Researcher: What does this site ask of a binder? It looks largely greasy, with prolines and phenylalanines on loops, strands and a helix, yet acidic side chains and exposed backbone sit among them.

Modeller: So a binder has to cover the greasy parts snugly without leaving polar groups stranded. The target is a cupin family protein from Alphaproteobacteria, and the binder is a small helical protein. Every structure and effect here is computed from interface scores, not found by experiment.

Researcher: These are the sequences.
Target: MQMEAGITATDAGLEGLAWNVVGQVYTPKLHSDNVFMWHAEVPADTFVPPHVHPTQDEWILVLSGTLEVDFGFETGNVTANKAGPGDVVRMPKGVAHAVFNRSGAGATCVFGVAPSRKLFDLFKALDGVTDPAELVRISALHEVDFLPPPDAQ
Starting binder: GAKEAAERAMAEVDRKIEETRGDPEATRRWKYLRIAVFTYLYYFDRLKKPNQRAIPYYILLANLEKIIERWPDSEAARSARRALAALQ

Computed backbone of the complex, before any changes:
Amino acid sequence: MQMEAGITATDAGLEGLAWNVVGQVYTPKLHSDNVFMWHAEVPADTFVPPHVHPTQDEWILVLSGTLEVDFGFETGNVTANKAGPGDVVRMPKGVAHAVFNRSGAGATCVFGVAPSRKLFDLFKALDGVTDPAELVRISALHEVDFLPPPDAQ
Amino acid sequence: GAKEAAERAMAEVDRKIEETRGDPEATRRWKYLRIAVFTYLYYFDRLKKPNQRAIPYYILLANLEKIIERWPDSEAARSARRALAALQ
């Protein structure tokens, strides 16, 4: 799958898509085999549980509000790191992370992964899913492991 | 409840990591179990609504089952089986 040249407008998603994933609104902005990026509306108190992308590097560019990103699950020395507008969070492949909005206000950001692998299809499958057992099961089928990974170093 | 069962499992794991210091393979299995149990406990106190806690709970159950499947004859797997029984 190759990327097409063009502009995805601020209020638009690829294919007219917008997904409700873990209480957040994800809107795909660009997609190819090499890279996938989406805009996220992140309401106060929403939480993406600790997870690992074994095959993808991931990043967040914060546009508004404040996000908490937790690292260190592999050693049990978890740190909560705040990111605000203009900050870039780096979540390399194999590194466990969680994203939590504890600020009391909404946040917006752009996420990206490289390569795209199965993540676009994962969000399509998770749209509107609220059952925790289904969240875990579907994610595992799309190369997203909830923490810790079986072979944690 | 489930928090108390996880706390008991955590205490056992911490002790076993120290006791197995001379056996890197055994220590590795206990450290993996520790990561699973610690992660549940870390978010239990940070998530106050019951429906938010359901996700970390199911993740803990899934990881305990992975430990049992991966190392079925290990002491860590026996501890994971006890934790599963206590959580349910």

Researcher: The first trial combines Asp14Leu, Tyr32His and Arg70Val. Asp14, on helix 1, has no steady target contact. On helix 2, Tyr32 hydrogen-bonds to the backbone of target Pro148 and packs against Pro148, Pro149 and Pro150. Arg70, on helix 3, forms a salt bridge with target Asp151. Is the triple replacement favourable or unfavourable for binding?

Modeller: Favourable, by prediction, so it becomes the incumbent. His32 now rests on target Leu147 and Pro150, while Leu14 and Val70 have no steady contact. The salt bridges from Arg70 and Arg28 to Asp151 both disappear, so the contacts don't explain the gain, and it can't be assigned to any one replacement.

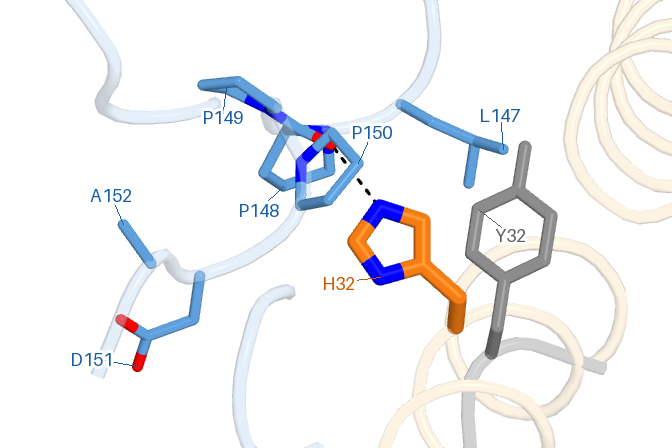
Tyr32His beside target residues Leu147 to Ala152, with the old side chain gray, the new one orange and the target blue. Throughout, dashed lines are the polar contacts of just the one model drawn; the text counts only contacts that most of the models share.

Researcher: Next is Trp30Phe, on helix 2. Trp30 has no steady target contact. Is this version a better binder than the incumbent?

Modeller: No, it's predicted to be a much poorer one, and the incumbent stays. Phe30 doesn't touch the target either. Phe is smaller than Trp, so the loss may come from poorer packing within the binder, though the contacts can't confirm that.

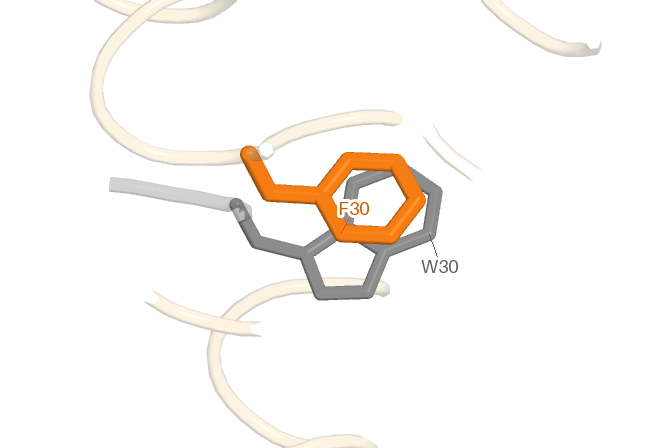
Trp30Phe, with no target residue close enough to be drawn.

Researcher: Tyr42Leu is also on helix 2, where Tyr42 packs against target Val78. How does it alter the interaction?

Modeller: The interaction is greatly diminished, according to the model, so Tyr42 is kept. Leu42 still meets Val78, and Arg46 even gains a salt bridge with target Asp70. Leu lacks the aromatic ring and hydroxyl of Tyr, which probably matters here.

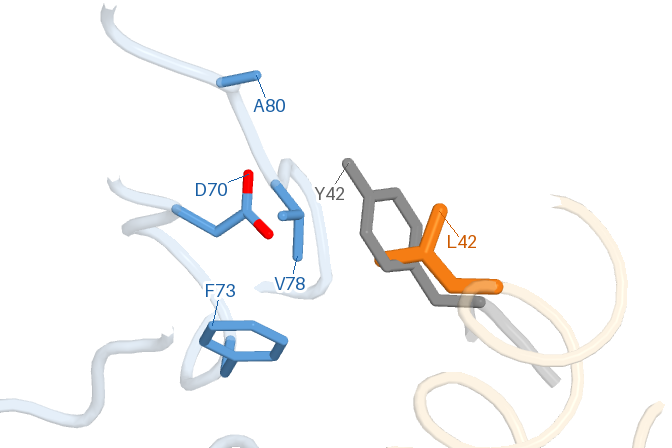
Tyr42Leu near target residues Asp70, Phe73, Val78 and Ala80.

Researcher: Then Phe38Tyr. Phe38, on helix 2, packs against target Gly76 and Val78. How would you rate the replacement?

Modeller: Harmful, most likely, and by a wide margin; the incumbent is unchanged. Tyr38 keeps both contacts and adds a hydrogen bond to the backbone of Gly76. The likely problem is the cost of placing a polar hydroxyl in a greasy spot, which one new bond doesn't seem to repay.

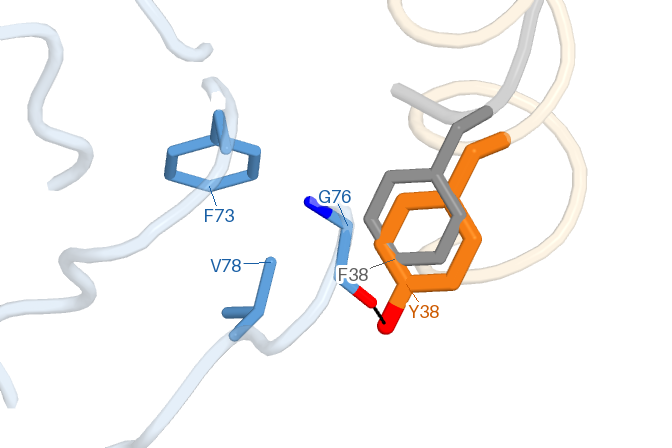
Phe38Tyr near target residues Phe73, Gly76 and Val78.

Researcher: Leu47Phe is in the loop between helices 2 and 3. Leu47 packs against target Phe47 and Phe100. How would Phe change the binder's engagement?

Modeller: It's expected to weaken engagement severely, so Leu47 remains. Phe47 of the binder touches the same two target phenylalanines, so the contact list shows no loss. Perhaps the bulkier ring fits less comfortably there.

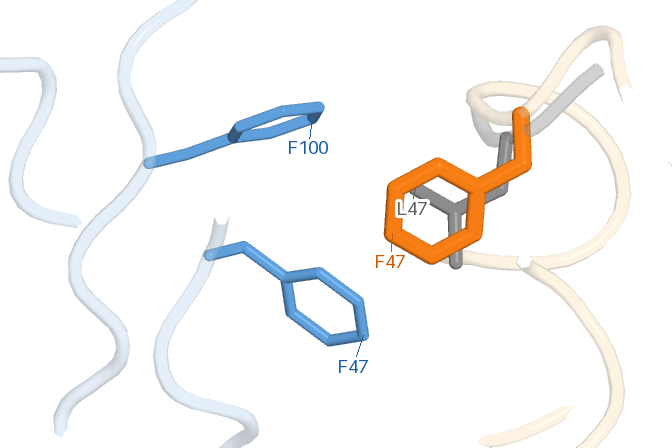
Leu47Phe in the binder, facing target residues Phe47 and Phe100.

Researcher: Back to position 38, now with Phe38Ile. The incumbent's Phe38 still packs against target Gly76 and Val78. I need a binder at least as good as the incumbent; does this one clear that bar?

Modeller: No, it's predicted to fall short, plainly rather than drastically. Ile38 keeps Val78 but loses Gly76. The smaller, non-aromatic side chain probably covers less of the surface, so Phe38 stays.

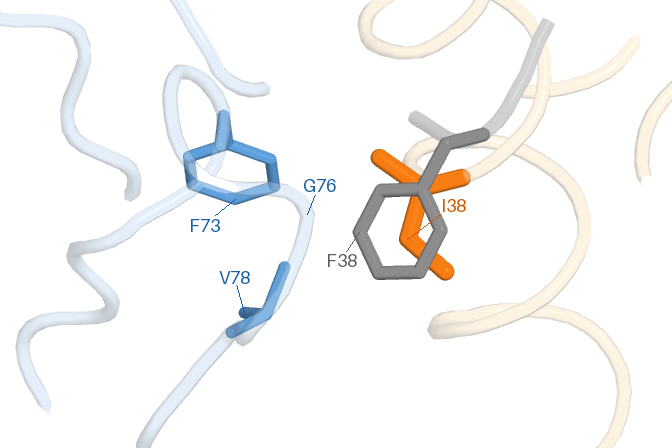
Phe38Ile near target residues Phe73, Gly76 and Val78.

Researcher: Arg28Ala is near the start of helix 2. In the incumbent, Arg28 only just reaches target Asp151 and Ala152. Is losing it favourable or unfavourable?

Modeller: Strongly unfavourable, in the predictions, and Arg28 is retained. Ala28 makes no steady contact. It removes a positive charge near acidic Asp151, a plausible reason even though the original contact is slight.

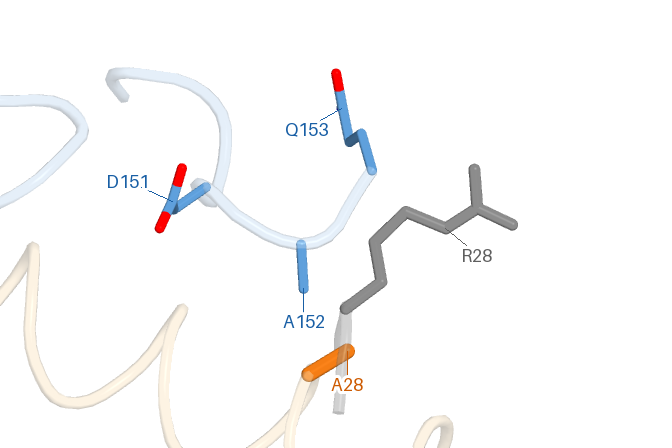
Arg28Ala near target residues Asp151, Ala152 and Gln153.

Researcher: Asn51Asp is on helix 3, where Asn51 has no steady target contact. Does it give a better binder than the incumbent?

Modeller: Yes, it's the better binder by prediction, and it becomes the new incumbent. Asp51 comes only marginally within reach of target Pro132. The replacement adds a negative charge, but the contacts don't show why that helps.

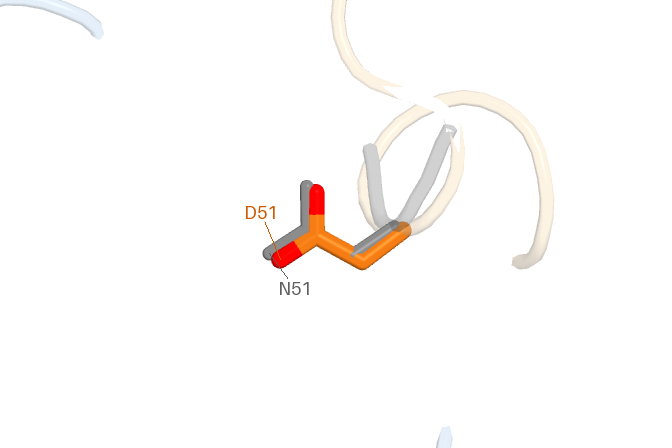
Asn51Asp, with no target residue close enough to be drawn.

Researcher: With Asp51 in place, the next trial is Tyr58Glu, on helix 3. Tyr58 packs against target Pro132, Ala133 and Val136. What happens to the interaction?

Modeller: It's sharply diminished in the model, so Tyr58 stays. Glu58 still touches Pro132 and Ala133 but loses Val136. A charged side chain probably suits this greasy patch poorly.

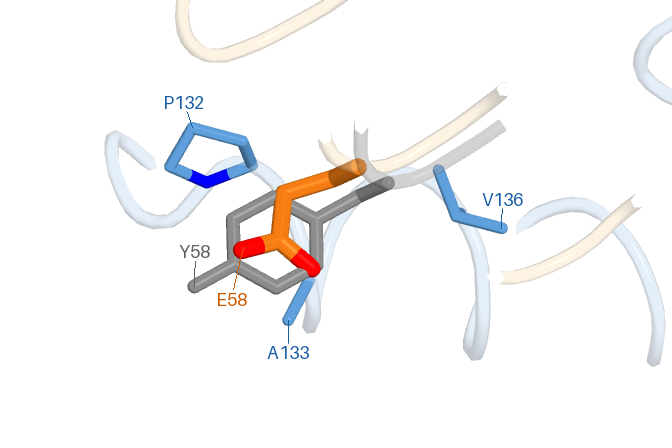
Tyr58Glu near target residues Pro132, Ala133 and Val136.

Researcher: Ile59Phe is one residue along. Ile59 packs against target Pro49, Val136 and Phe146. Your rating?

Modeller: Harmful, most likely, with a large predicted loss; the incumbent holds. Phe59 touches more of the target, adding Pro132 and Leu135, but the whole binder shifts. The larger ring may not fit without that movement, which also costs His32 its contacts with Leu147 and Pro149.

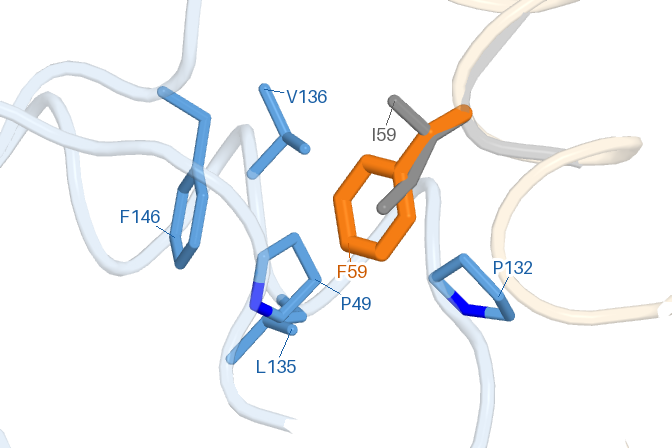
Ile59Phe near target residues Pro49, Pro132, Leu135, Val136 and Phe146, with the old binder laid onto the new pose.

Researcher: Now Arg34Leu, on helix 2. Arg34 lies at the margin of contact with target Glu74 and Thr75. How does Leu affect engagement?

Modeller: Engagement is predicted to weaken greatly, and Arg34 is kept. Leu34 has no steady contact. Losing a positive charge near acidic Glu74 is a possible cause.

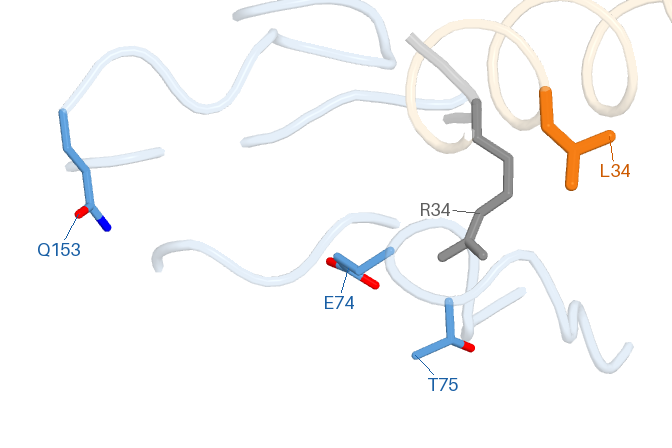
Arg34Leu near target residues Glu74, Thr75 and Gln153.

Researcher: Another trial makes three replacements together: Arg28Glu, Phe38His and Pro56Trp. Arg28 packs against target Pro150, Phe38 against Gly76 and Val78, and Pro56, on helix 3, against Phe47. Does the combination at least match the incumbent?

Modeller: No, it falls far short by prediction, so none of the three is adopted. The model can't place this binder reliably, which leaves no new contacts worth interpreting. Glu28 would put a negative charge near Asp151, but the blame can't be divided among the three.

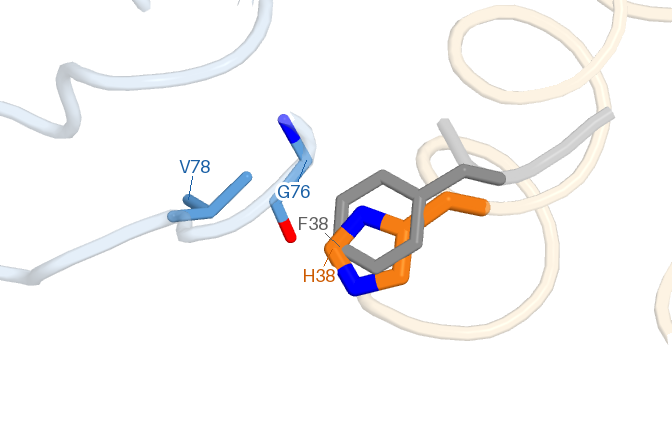
Phe38His near target residues Gly76 and Val78.

Researcher: Ile55Trp is on helix 3. Ile55 packs against target Pro49, Pro132 and Leu135. Favourable or unfavourable?

Modeller: Unfavourable, and heavily so in the predictions; Ile55 stays. Trp55 keeps all three contacts and adds Val22, while binder residues Lys31, Ile35 and Ala54 each lose one. The much larger side chain may be crowding its surroundings.

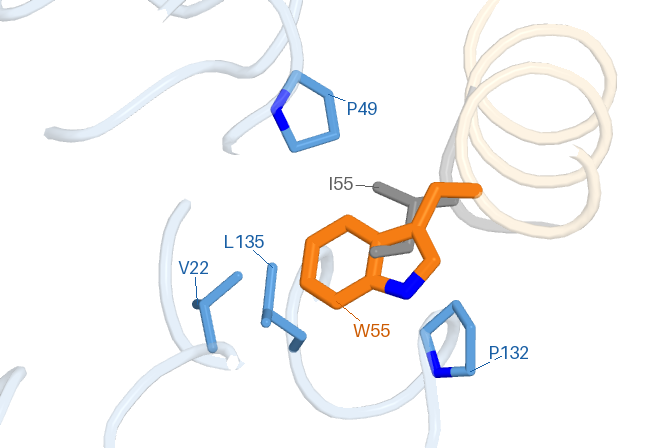
Ile55Trp near target residues Val22, Pro49, Pro132 and Leu135.

Researcher: Position 56 returns, this time alone, as Pro56Met. Pro56 packs against target Phe47. Is the Met version a better binder than the incumbent?

Modeller: Yes, it's predicted to be better, and it takes over as the incumbent. Met56 touches Phe47 and also Pro50, and Gln52 now packs against Phe47. Met's longer, flexible, greasy side chain probably covers more of this patch.

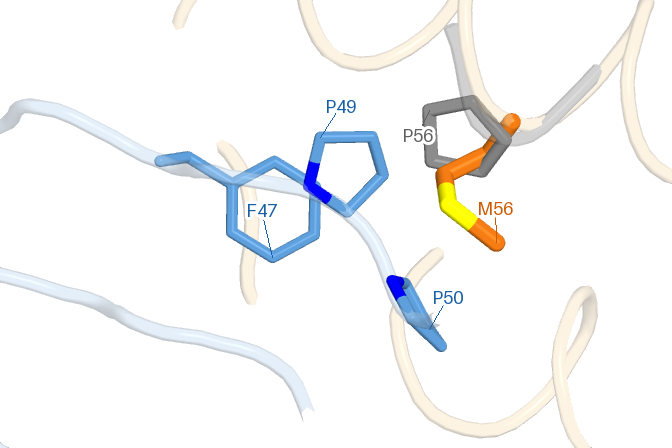
Pro56Met near target residues Phe47, Pro49 and Pro50.

Researcher: Asn63Met is further along helix 3. Asn63 hydrogen-bonds to the backbone of target Phe146 and packs against Phe146 and Leu147. How does Met alter the interaction?

Modeller: It leaves the interaction essentially unaltered, according to the model, so the incumbent stays. Met63 keeps both packing contacts but loses the hydrogen bond. Greasier contact may offset that loss.

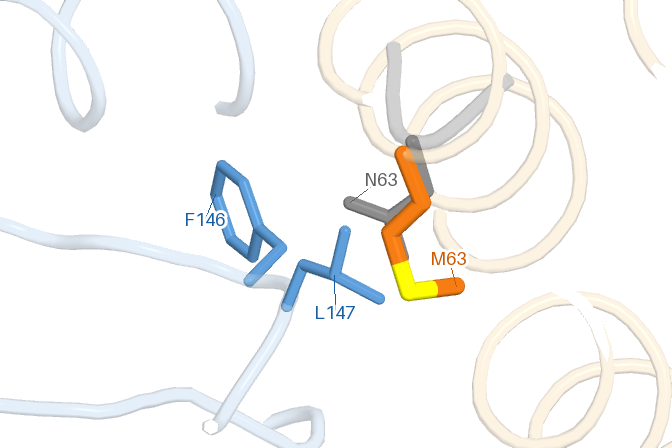
Asn63Met near target residues Phe146 and Leu147.

Researcher: That was the last trial. Which design is the overall best?

Modeller: The incumbent with Asp14Leu, Tyr32His, Arg70Val, Asn51Asp and Pro56Met. It's predicted to be far better than the start, with a confidently modelled interface in which Arg28 again forms a salt bridge with target Asp151.
Final binder: GAKEAAERAMAEVLRKIEETRGDPEATRRWKHLRIAVFTYLYYFDRLKKPDQRAIMYYILLANLEKIIEVWPDSEAARSARRALAALQ

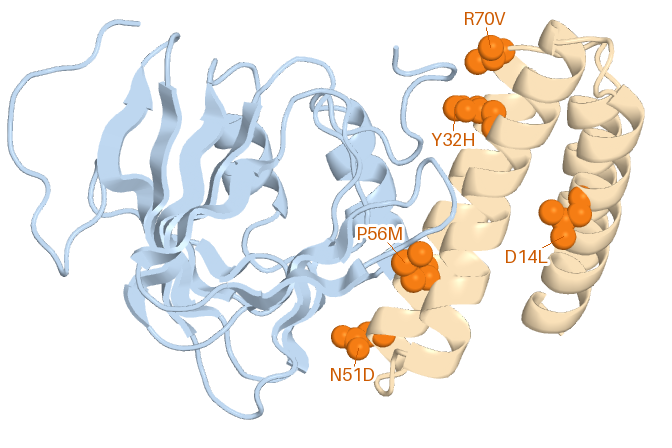
The whole final complex, with the target pale blue, the binder pale orange and the changed side chains as orange spheres.

Researcher: So what does this target want from a binder?

Modeller: The predictions favour greasy side chains of the right size along helices 2 and 3. Phe38 suits Gly76 and Val78 better than Tyr or Ile does. Leu47 suits the target's Phe47 and Phe100, and Ile55 and Ile59 suit the area around Pro49; larger aromatics lose at all three positions, even when they add contacts. Tyr42 and Tyr58 are worth keeping, and Met56 improves on Pro.

Researcher: And the polar positions?

Modeller: Keep Arg28 and Arg34, which lie near acidic target residues. Asp51 helps for reasons the contacts don't reveal, and position 63 accepts Asn or Met. Trp30 matters without touching the target, so a residue with no contact isn't automatically free to change. The shares of Leu14, His32 and Val70 remain unknown, because they were only tried together. Above all, avoid putting charge against the greasy helix around Pro132, and don't treat extra contacts as proof of a better fit.